# Substitutions in a nanobody against a Yersinia DUF930 protein

The target is a DUF930 domain-containing protein from Yersinia, possibly a single domain of it. The binding site spans helices, strands and loops, mixing hydrophobic side chains with charges of both signs.

Target sequence: MRLPVKHNIWLLLLFVNQLIASEPPPLTAGIQTRIDVAISQLYRAEERQIAIRWDNAKKVSEFICRPAALAEIQSKDFLKADRVFLGDNNQDSLSLTGQYHLTGSGEVRADNIWHDFTFQCDIDPVKGIVTYFNIILLP

Starting nanobody (VHH): QLQLVESGGGLVQAGGSMRLSCAASGSFGSYLQGWHRQAPGKQRELVAAIADGVTLADDSVKGRFTISRDNTKNTVYLQMNSLKVEDTAVYYCARSLLLGEGEEYWGQGTQVTVSS

Predicted complex (target, then binder):
Amino acid sequence: MRLPVKHNIWLLLLFVNQLIASEPPPLTAGIQTRIDVAISQLYRAEERQIAIRWDNAKKVSEFICRPAALAEIQSKDFLKADRVFLGDNNQDSLSLTGQYHLTGSGEVRADNIWHDFTFQCDIDPVKGIVTYFNIILLP
Amino acid sequence: QLQLVESGGGLVQAGGSMRLSCAASGSFGSYLQGWHRQAPGKQRELVAAIADGVTLADDSVKGRFTISRDNTKNTVYLQMNSLKVEDTAVYYCARSLLLGEGEEYWGQGTQVTVSS
Repeated sequence: MRLPVKHNIWLLLLFVNQLIASEPPPLTAGIQTRIDVAISQLYRAEERQIAIRWDNAKKVSEFICRPAALAEIQSKDFLKADRVFLGDNNQDSLSLTGQYHLTGSGEVRADNIWHDFTFQCDIDPVKGIVTYFNIILLP
Repeated sequence: QLQLVESGGGLVQAGGSMRLSCAASGSFGSYLQGWHRQAPGKQRELVAAIADGVTLADDSVKGRFTISRDNTKNTVYLQMNSLKVEDTAVYYCARSLLLGEGEEYWGQGTQVTVSS
């Protein structure tokens, strides 16, 4: 009644989940130039060595979106905010779509208390500057 | 207030292994986190660093020491394998903002002593 066990091994191999990692599209020249300049100006050699190896979503987050984020947060909801982070130290806390639309998680410090949020950051793909930034605080 | 608490140090024989832990009272996605050490009569030196999944290790420990992070526990680890007498030092965990934010936070240090 049972077929040879060797044929069943073939079916098990077909169900192995492969991580299909596709590279996001390359950044536009304007965005890439701003990032390259920002990395070259980092104060510490270890910061430069680490930043060069970040993926594009983290590079856009750190060098394009985060510099604009604090002022936008202060103007809308958090006048006492003094620090902002976008993403976390885990994988995939950031998602870059279409080279210039970044979403993810983040944290803001106000009155020495950290508040978690989700955010959206839209970027002019030619100039590499932020055109829209917004947060939604998490409970 | 960010507070760093080191643990895991002590006495170990050469060739042995030890894991250091650094727990923190806050979560920061972009902070550069790392371990430094200071041997008697020497300057404090960077051992390893991690930021957003990317790691760096000093050449003297590369292949033997591994830095890692558990965000659910807000804890950074230093796994030290194939320990040598030359690794004897006080080990300090540290966190700083990437891009020179100027806020550096240090633990009080944990002694690691490697005996032959």

Nothing here is measured: structures and binding outcomes alike are computational predictions. Residues are numbered sequentially along each chain, without an antibody numbering scheme. Each variant is compared with the parent sequence, meaning the best design up to that point.

## E104D

Q: Is the E104D variant an improvement or a regression in binding?

A: A predicted regression. In the binder's CDR3, E104 forms a salt bridge with target R44. Aspartate keeps the charge but is one methylene shorter, so it may reach its partner less easily. This is tentative, since the variant yields no reliable model of the complex.

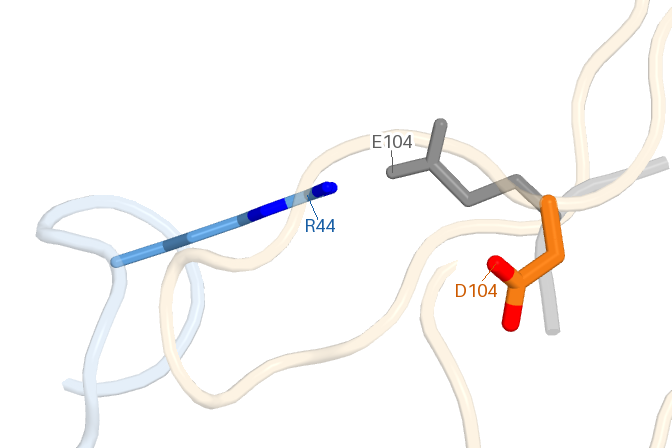
E104D laid onto the parent's pose near target R44, with the old side chain gray, the new one orange and the target blue. These views use one predicted model apiece and draw its polar contacts as dashes; the text counts only contacts that most of the models share.

## L97G

Q: Does L97G leave affinity intact?

A: No, predicted affinity drops. Binder L97, in CDR3, rests against target F85. Glycine removes that hydrophobic side chain and loosens the backbone. Either could hurt, but the variant cannot be placed on the target with confidence.

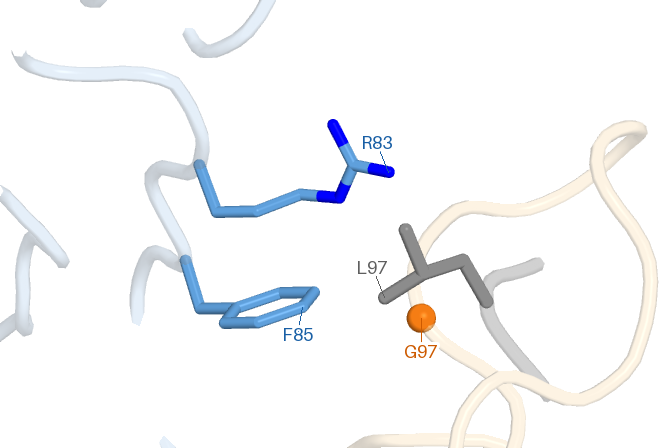
L97G with target R83 and F85.

## L98E

Q: Is the L98E variant a stronger binder?

A: Yes, it is predicted to be stronger. Binder L98 lies against target E47 and W54, whereas glutamate forms salt bridges with target R66 and R83. Neighboring binder L99 takes over the packing on E47 and W54, so CDR3 appears to gain charge pairing while keeping that surface covered. L98E enters the parent sequence.

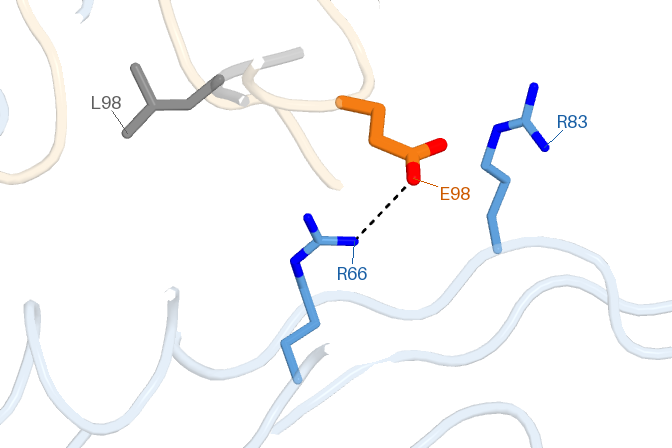
L98E with target R66 and R83, the old binder laid onto the new pose.

## I50F

Q: Does I50F in the binder enhance binding?

A: No, it reduces predicted binding. Binder I50, in CDR2, has no lasting contact with the target, and phenylalanine only grazes target N89. Binder D52 even gains a salt bridge with target K58, so the contacts do not explain the loss. The ring may fit poorly within the nanobody itself.

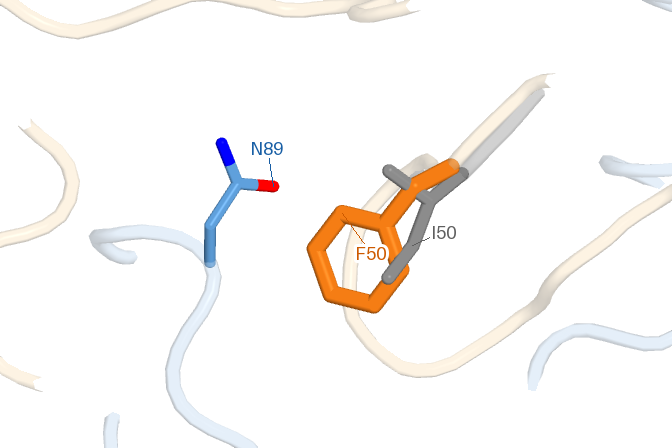
Binder I50F with target N89.

## I50Y and E98W

Q: Do I50Y and E98W together improve binding or set it back?

A: They bring a large predicted setback, with no dependable bound structure. Tryptophan cannot reproduce binder E98's salt bridges with target R66 and R83, and tyrosine puts a ring at binder position 50, where phenylalanine fares poorly. Added bulk at either position could be responsible.

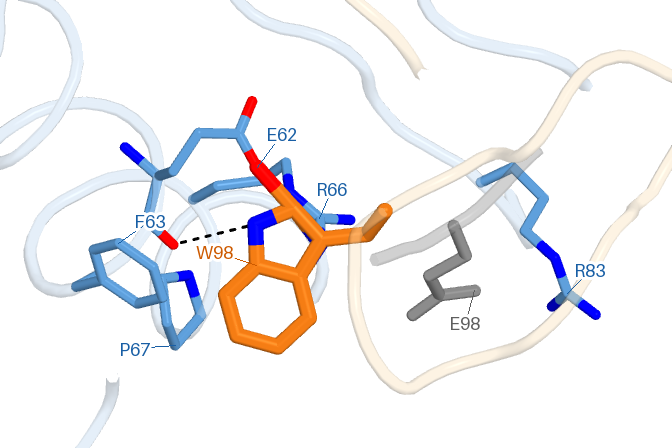
E98W with target E62, F63, R66 and R83.

## Y31N

Q: Is affinity preserved with Y31N?

A: Yes, computed affinity is about the same. In CDR1, binder Y31 packs against target E62, R66 and F85 and hydrogen-bonds to R66. Asparagine holds no steady contact, and binder L99 also loses target F63. The contacts do not explain this tolerance, which suggests the tyrosine contributes little on balance. The parent sequence keeps Y31.

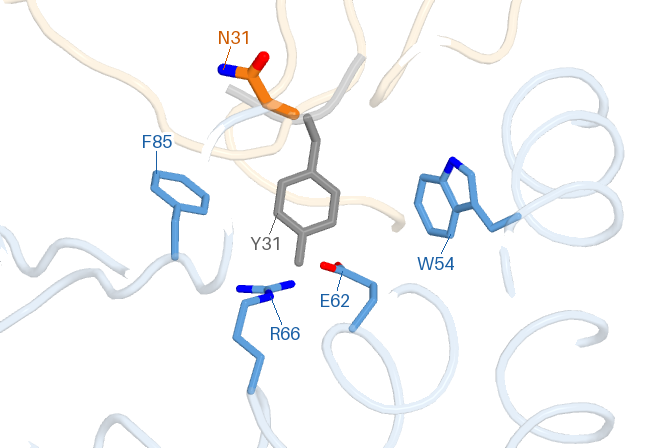
Y31N with target W54, E62, R66 and F85.

## A51L and S96W

Q: Do A51L and S96W make a stronger binder?

A: No, the prediction is a much weaker one, whose placement on the target is uncertain. Binder A51 sits against target W54 and makes a backbone hydrogen bond with it, a close approach that leucine may obstruct. Binder S96 has no steady target contact, but tryptophan there could distort CDR3. The effects cannot be separated.

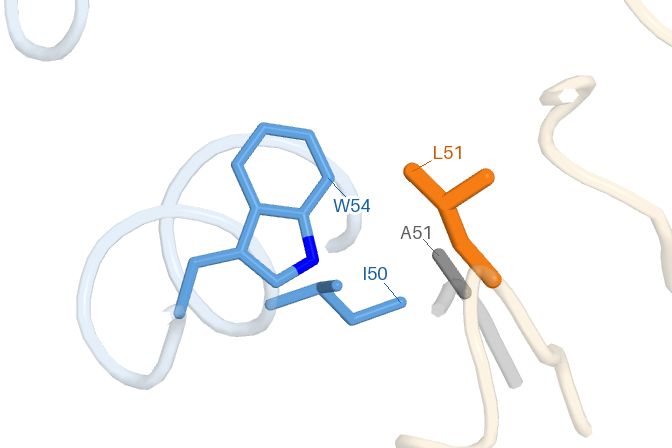
A51L with target I50 and W54.

## G100I

Q: Does the G100I variant enhance binding?

A: No, modelled binding falls sharply. Binder G100 makes a backbone hydrogen bond with target E47. Isoleucine trades this for packing against target L42, and binder E98 loses its salt bridge with target R66. Glycine probably permits a loop shape that a β-branched residue resists.

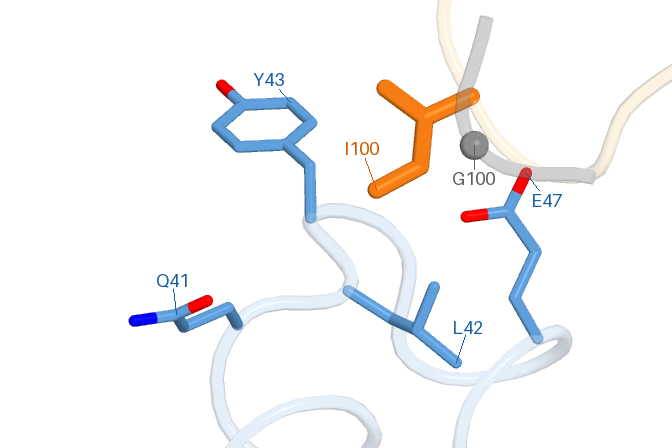
G100I with target Q41, L42, Y43 and E47.

## V54A and L97F

Q: Is the variant with V54A and L97F an improvement or a regression?

A: A regression in predicted binding. Binder V54 covers target I50, R53 and W54, while alanine only brushes I50 and W54. At binder position 97, leucine's faint contact with target R109 gives way to faint contacts with R83 and F85. Lost valine packing is a plausible cause, though neither substitution is tested alone.

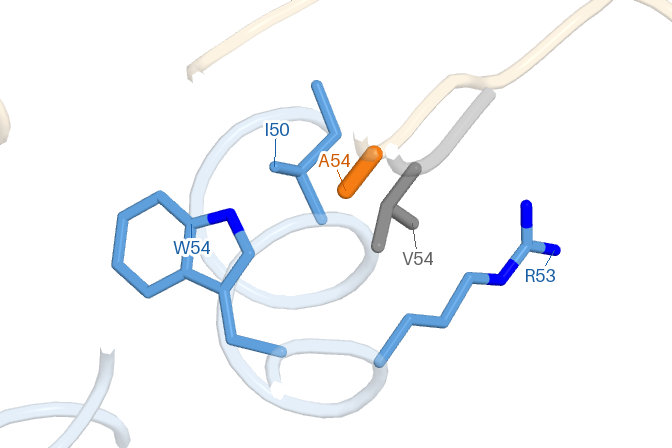
V54A with target I50, R53 and W54.

## D52Y

Q: Does D52Y leave affinity unchanged?

A: No, predicted affinity actually increases. Binder D52 lies against target W54 and K58, with a backbone hydrogen bond to N89. Tyrosine gives up that bond but keeps the packing, extends to target Q91 and L94, and hydrogen-bonds to the Q91 backbone. The gain could reflect either the longer reach or the removal of a negative charge. D52Y joins L98E in the parent sequence.

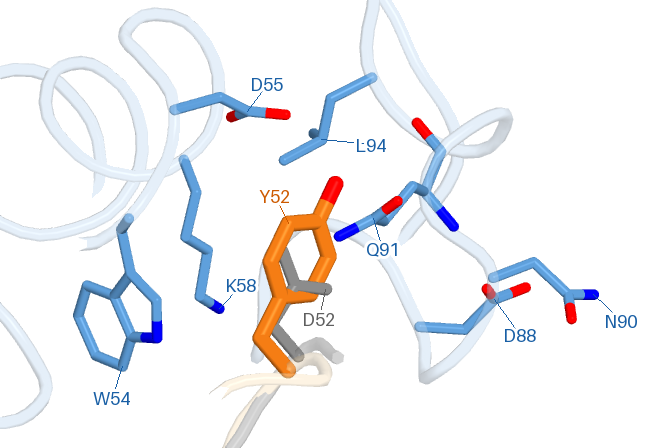
D52Y with target W54, D55, K58, D88, Q91 and L94.

## Y52A

Q: Is the Y52A variant a stronger binder?

A: No, it is expected to bind about as well. Alanine retains target W54 and K58 but loses Q91 and L94, while binder L99 loses target E62. Since the ring seems dispensable, D52Y may help mainly by removing aspartate, which is costly to bury and lies near target D55 and D88. The parent sequence keeps Y52.

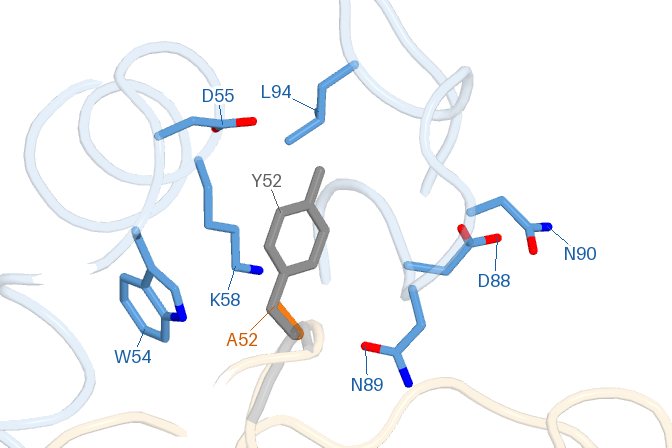
Y52A with target W54, D55, K58, D88 and L94.

## V54L

Q: Does V54L enhance binding?

A: No, it greatly reduces predicted binding. Leucine keeps valine's contacts with target R53 and W54 but loses target I50, and new packing of binder L97 on target F85 does not compensate. Alongside the alanine variant, this suggests that the patch needs valine's compact, branched shape as well as its hydrophobicity.

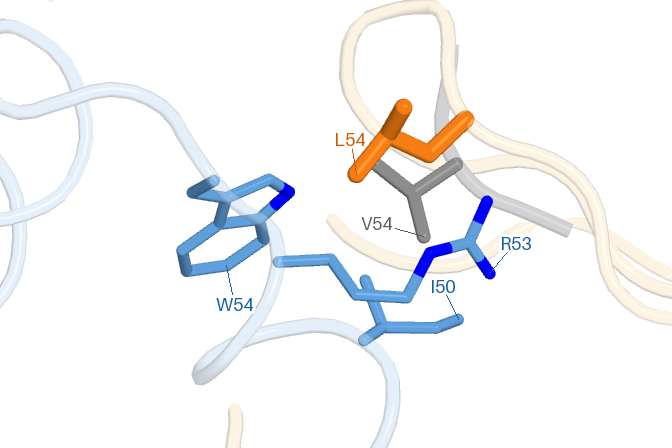
V54L with target I50, R53 and W54.

## Y31S and E98S

Q: Are Y31S and E98S together an improvement or a regression?

A: Neither; predicted binding is on par. Binder Y31's hydrogen bonds to target E62 and R66 disappear, as do binder E98's salt bridges with R66 and R83, leaving the serines with only glancing contacts. Binder L99 also loses target F63. A new salt bridge between binder E103 and target R109 may compensate. The gain from L98E may therefore owe something to removing leucine, beyond adding charge. Neither serine is carried forward.

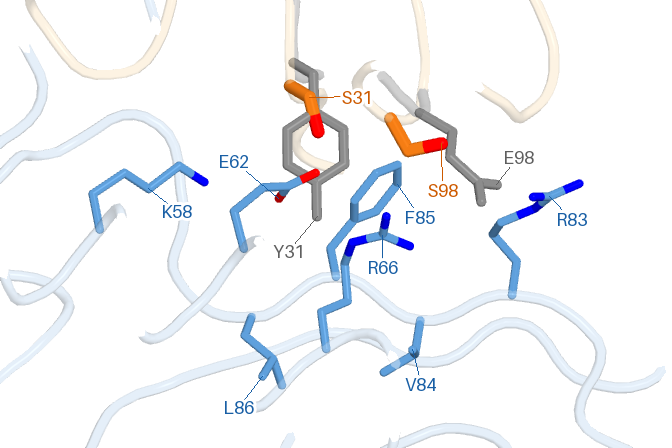
Y31S and E98S with target K58, E62, R66, R83 and F85.

## L56N and E103Y

Q: Do L56N and E103Y leave affinity intact?

A: Yes, modelled affinity holds. Like binder L56, asparagine lies against target E46 and I50, but it replaces packing on Q49 with a hydrogen bond. Binder E103 has no steady partner in the parent, while tyrosine hydrogen-bonds to target E46. Elsewhere, binder L32 gains target E47, binder Y52 trades target Q91 for D88, and binder E98 loses packing on target R66. Gains and losses appear to balance, and the parent sequence stands.

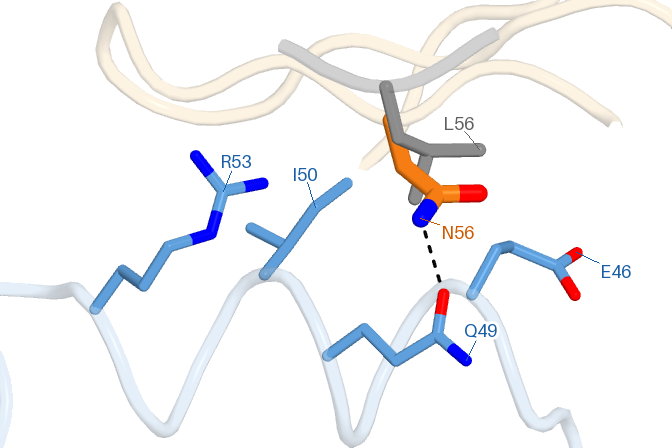
L56N with target E46, Q49, I50 and R53.

## S30V

Q: Does S30V make a stronger binder?

A: No, predicted binding is about equal. Serine and valine both just skim target F85 and N89, so this CDR1 position probably buries too little surface to reward hydrophobicity. The parent sequence keeps S30.

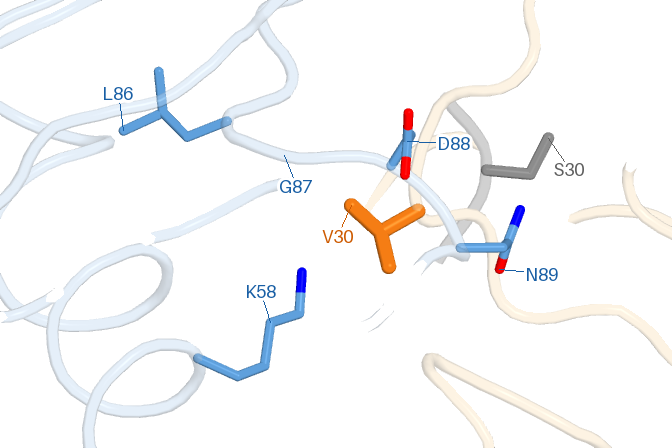
S30V with target K58, D88 and N89, the old binder laid onto the new pose.

## A51S and L97G

Q: Do A51S and L97G together enhance binding?

A: Yes, they enhance predicted binding. Serine keeps binder A51's packing and backbone hydrogen bond with target W54, adds a further hydrogen bond to it, and reaches target I50. Binder L32 also gains target I50, while binder Y52 and E98 lose packing on target W54 and R66, respectively.

L97G is unfavorable in the starting design, where the leucine rests on target F85. In this parent, leucine only grazes target R66, R83, R109 and W114, so a glycine that skims R83 and F85 may sacrifice little. Neither substitution can be credited alone, and both are carried forward.

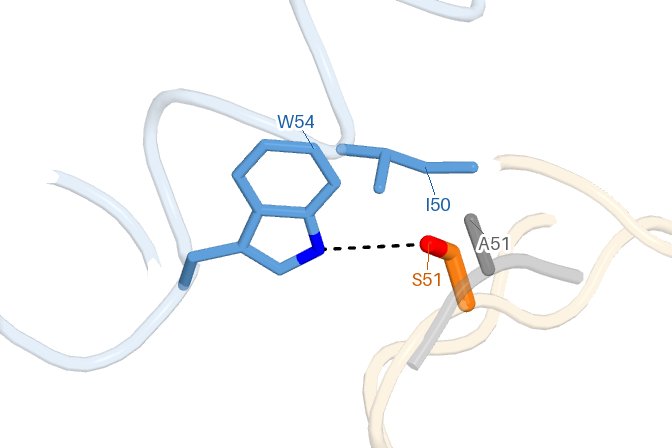
A51S with target I50 and W54.

## A51S, D52Y, L97G and L98E combined

The best design carries these four substitutions. It is predicted to bind far better than the starting nanobody, with a confidently modelled interface.

Final sequence: QLQLVESGGGLVQAGGSMRLSCAASGSFGSYLQGWHRQAPGKQRELVAAISYGVTLADDSVKGRFTISRDNTKNTVYLQMNSLKVEDTAVYYCARSGELGEGEEYWGQGTQVTVSS

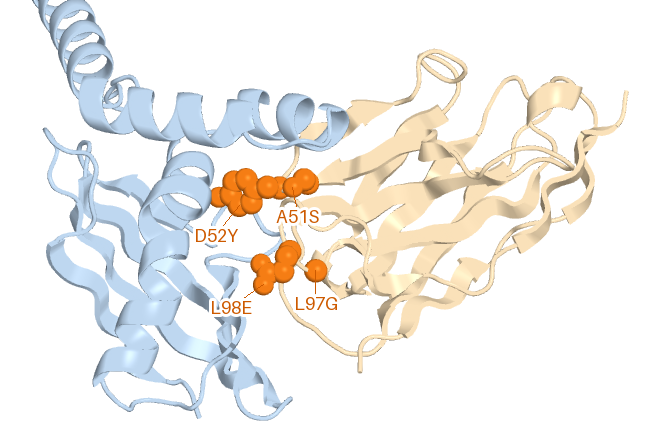
The final complex, with the target pale blue, the binder pale orange and side chains that differ from the start as orange spheres.

## What this target wants from a binder

The predictions favor a close fit of CDR2 against target I50, R53 and W54. That means valine at binder position 54 and a small residue at 51, where serine offers a hydrogen bond. At binder position 52, beside target K58, uncharged tyrosine and alanine serve about equally well.

In CDR3, they favor glycine at 100, bonding through its backbone to target E47, and glutamate over leucine at 98, facing target R66 and R83, although serine is tolerated there alongside Y31S. Binder L99, never substituted, covers target L42, E47, W54 and F63. Position 104 does better with glutamate than aspartate, and in the final model it pairs with target R83. Binder positions 30, 31, 56 and 103 tolerate the substitutions tried, while glycine at 97 depends on its surroundings.

The predictions argue against aspartate at binder position 52, leucine at 54, isoleucine at 100 and an aromatic ring at 50. Bulky residues at 51, 96 and 98 are also suspect, though that evidence comes from paired substitutions.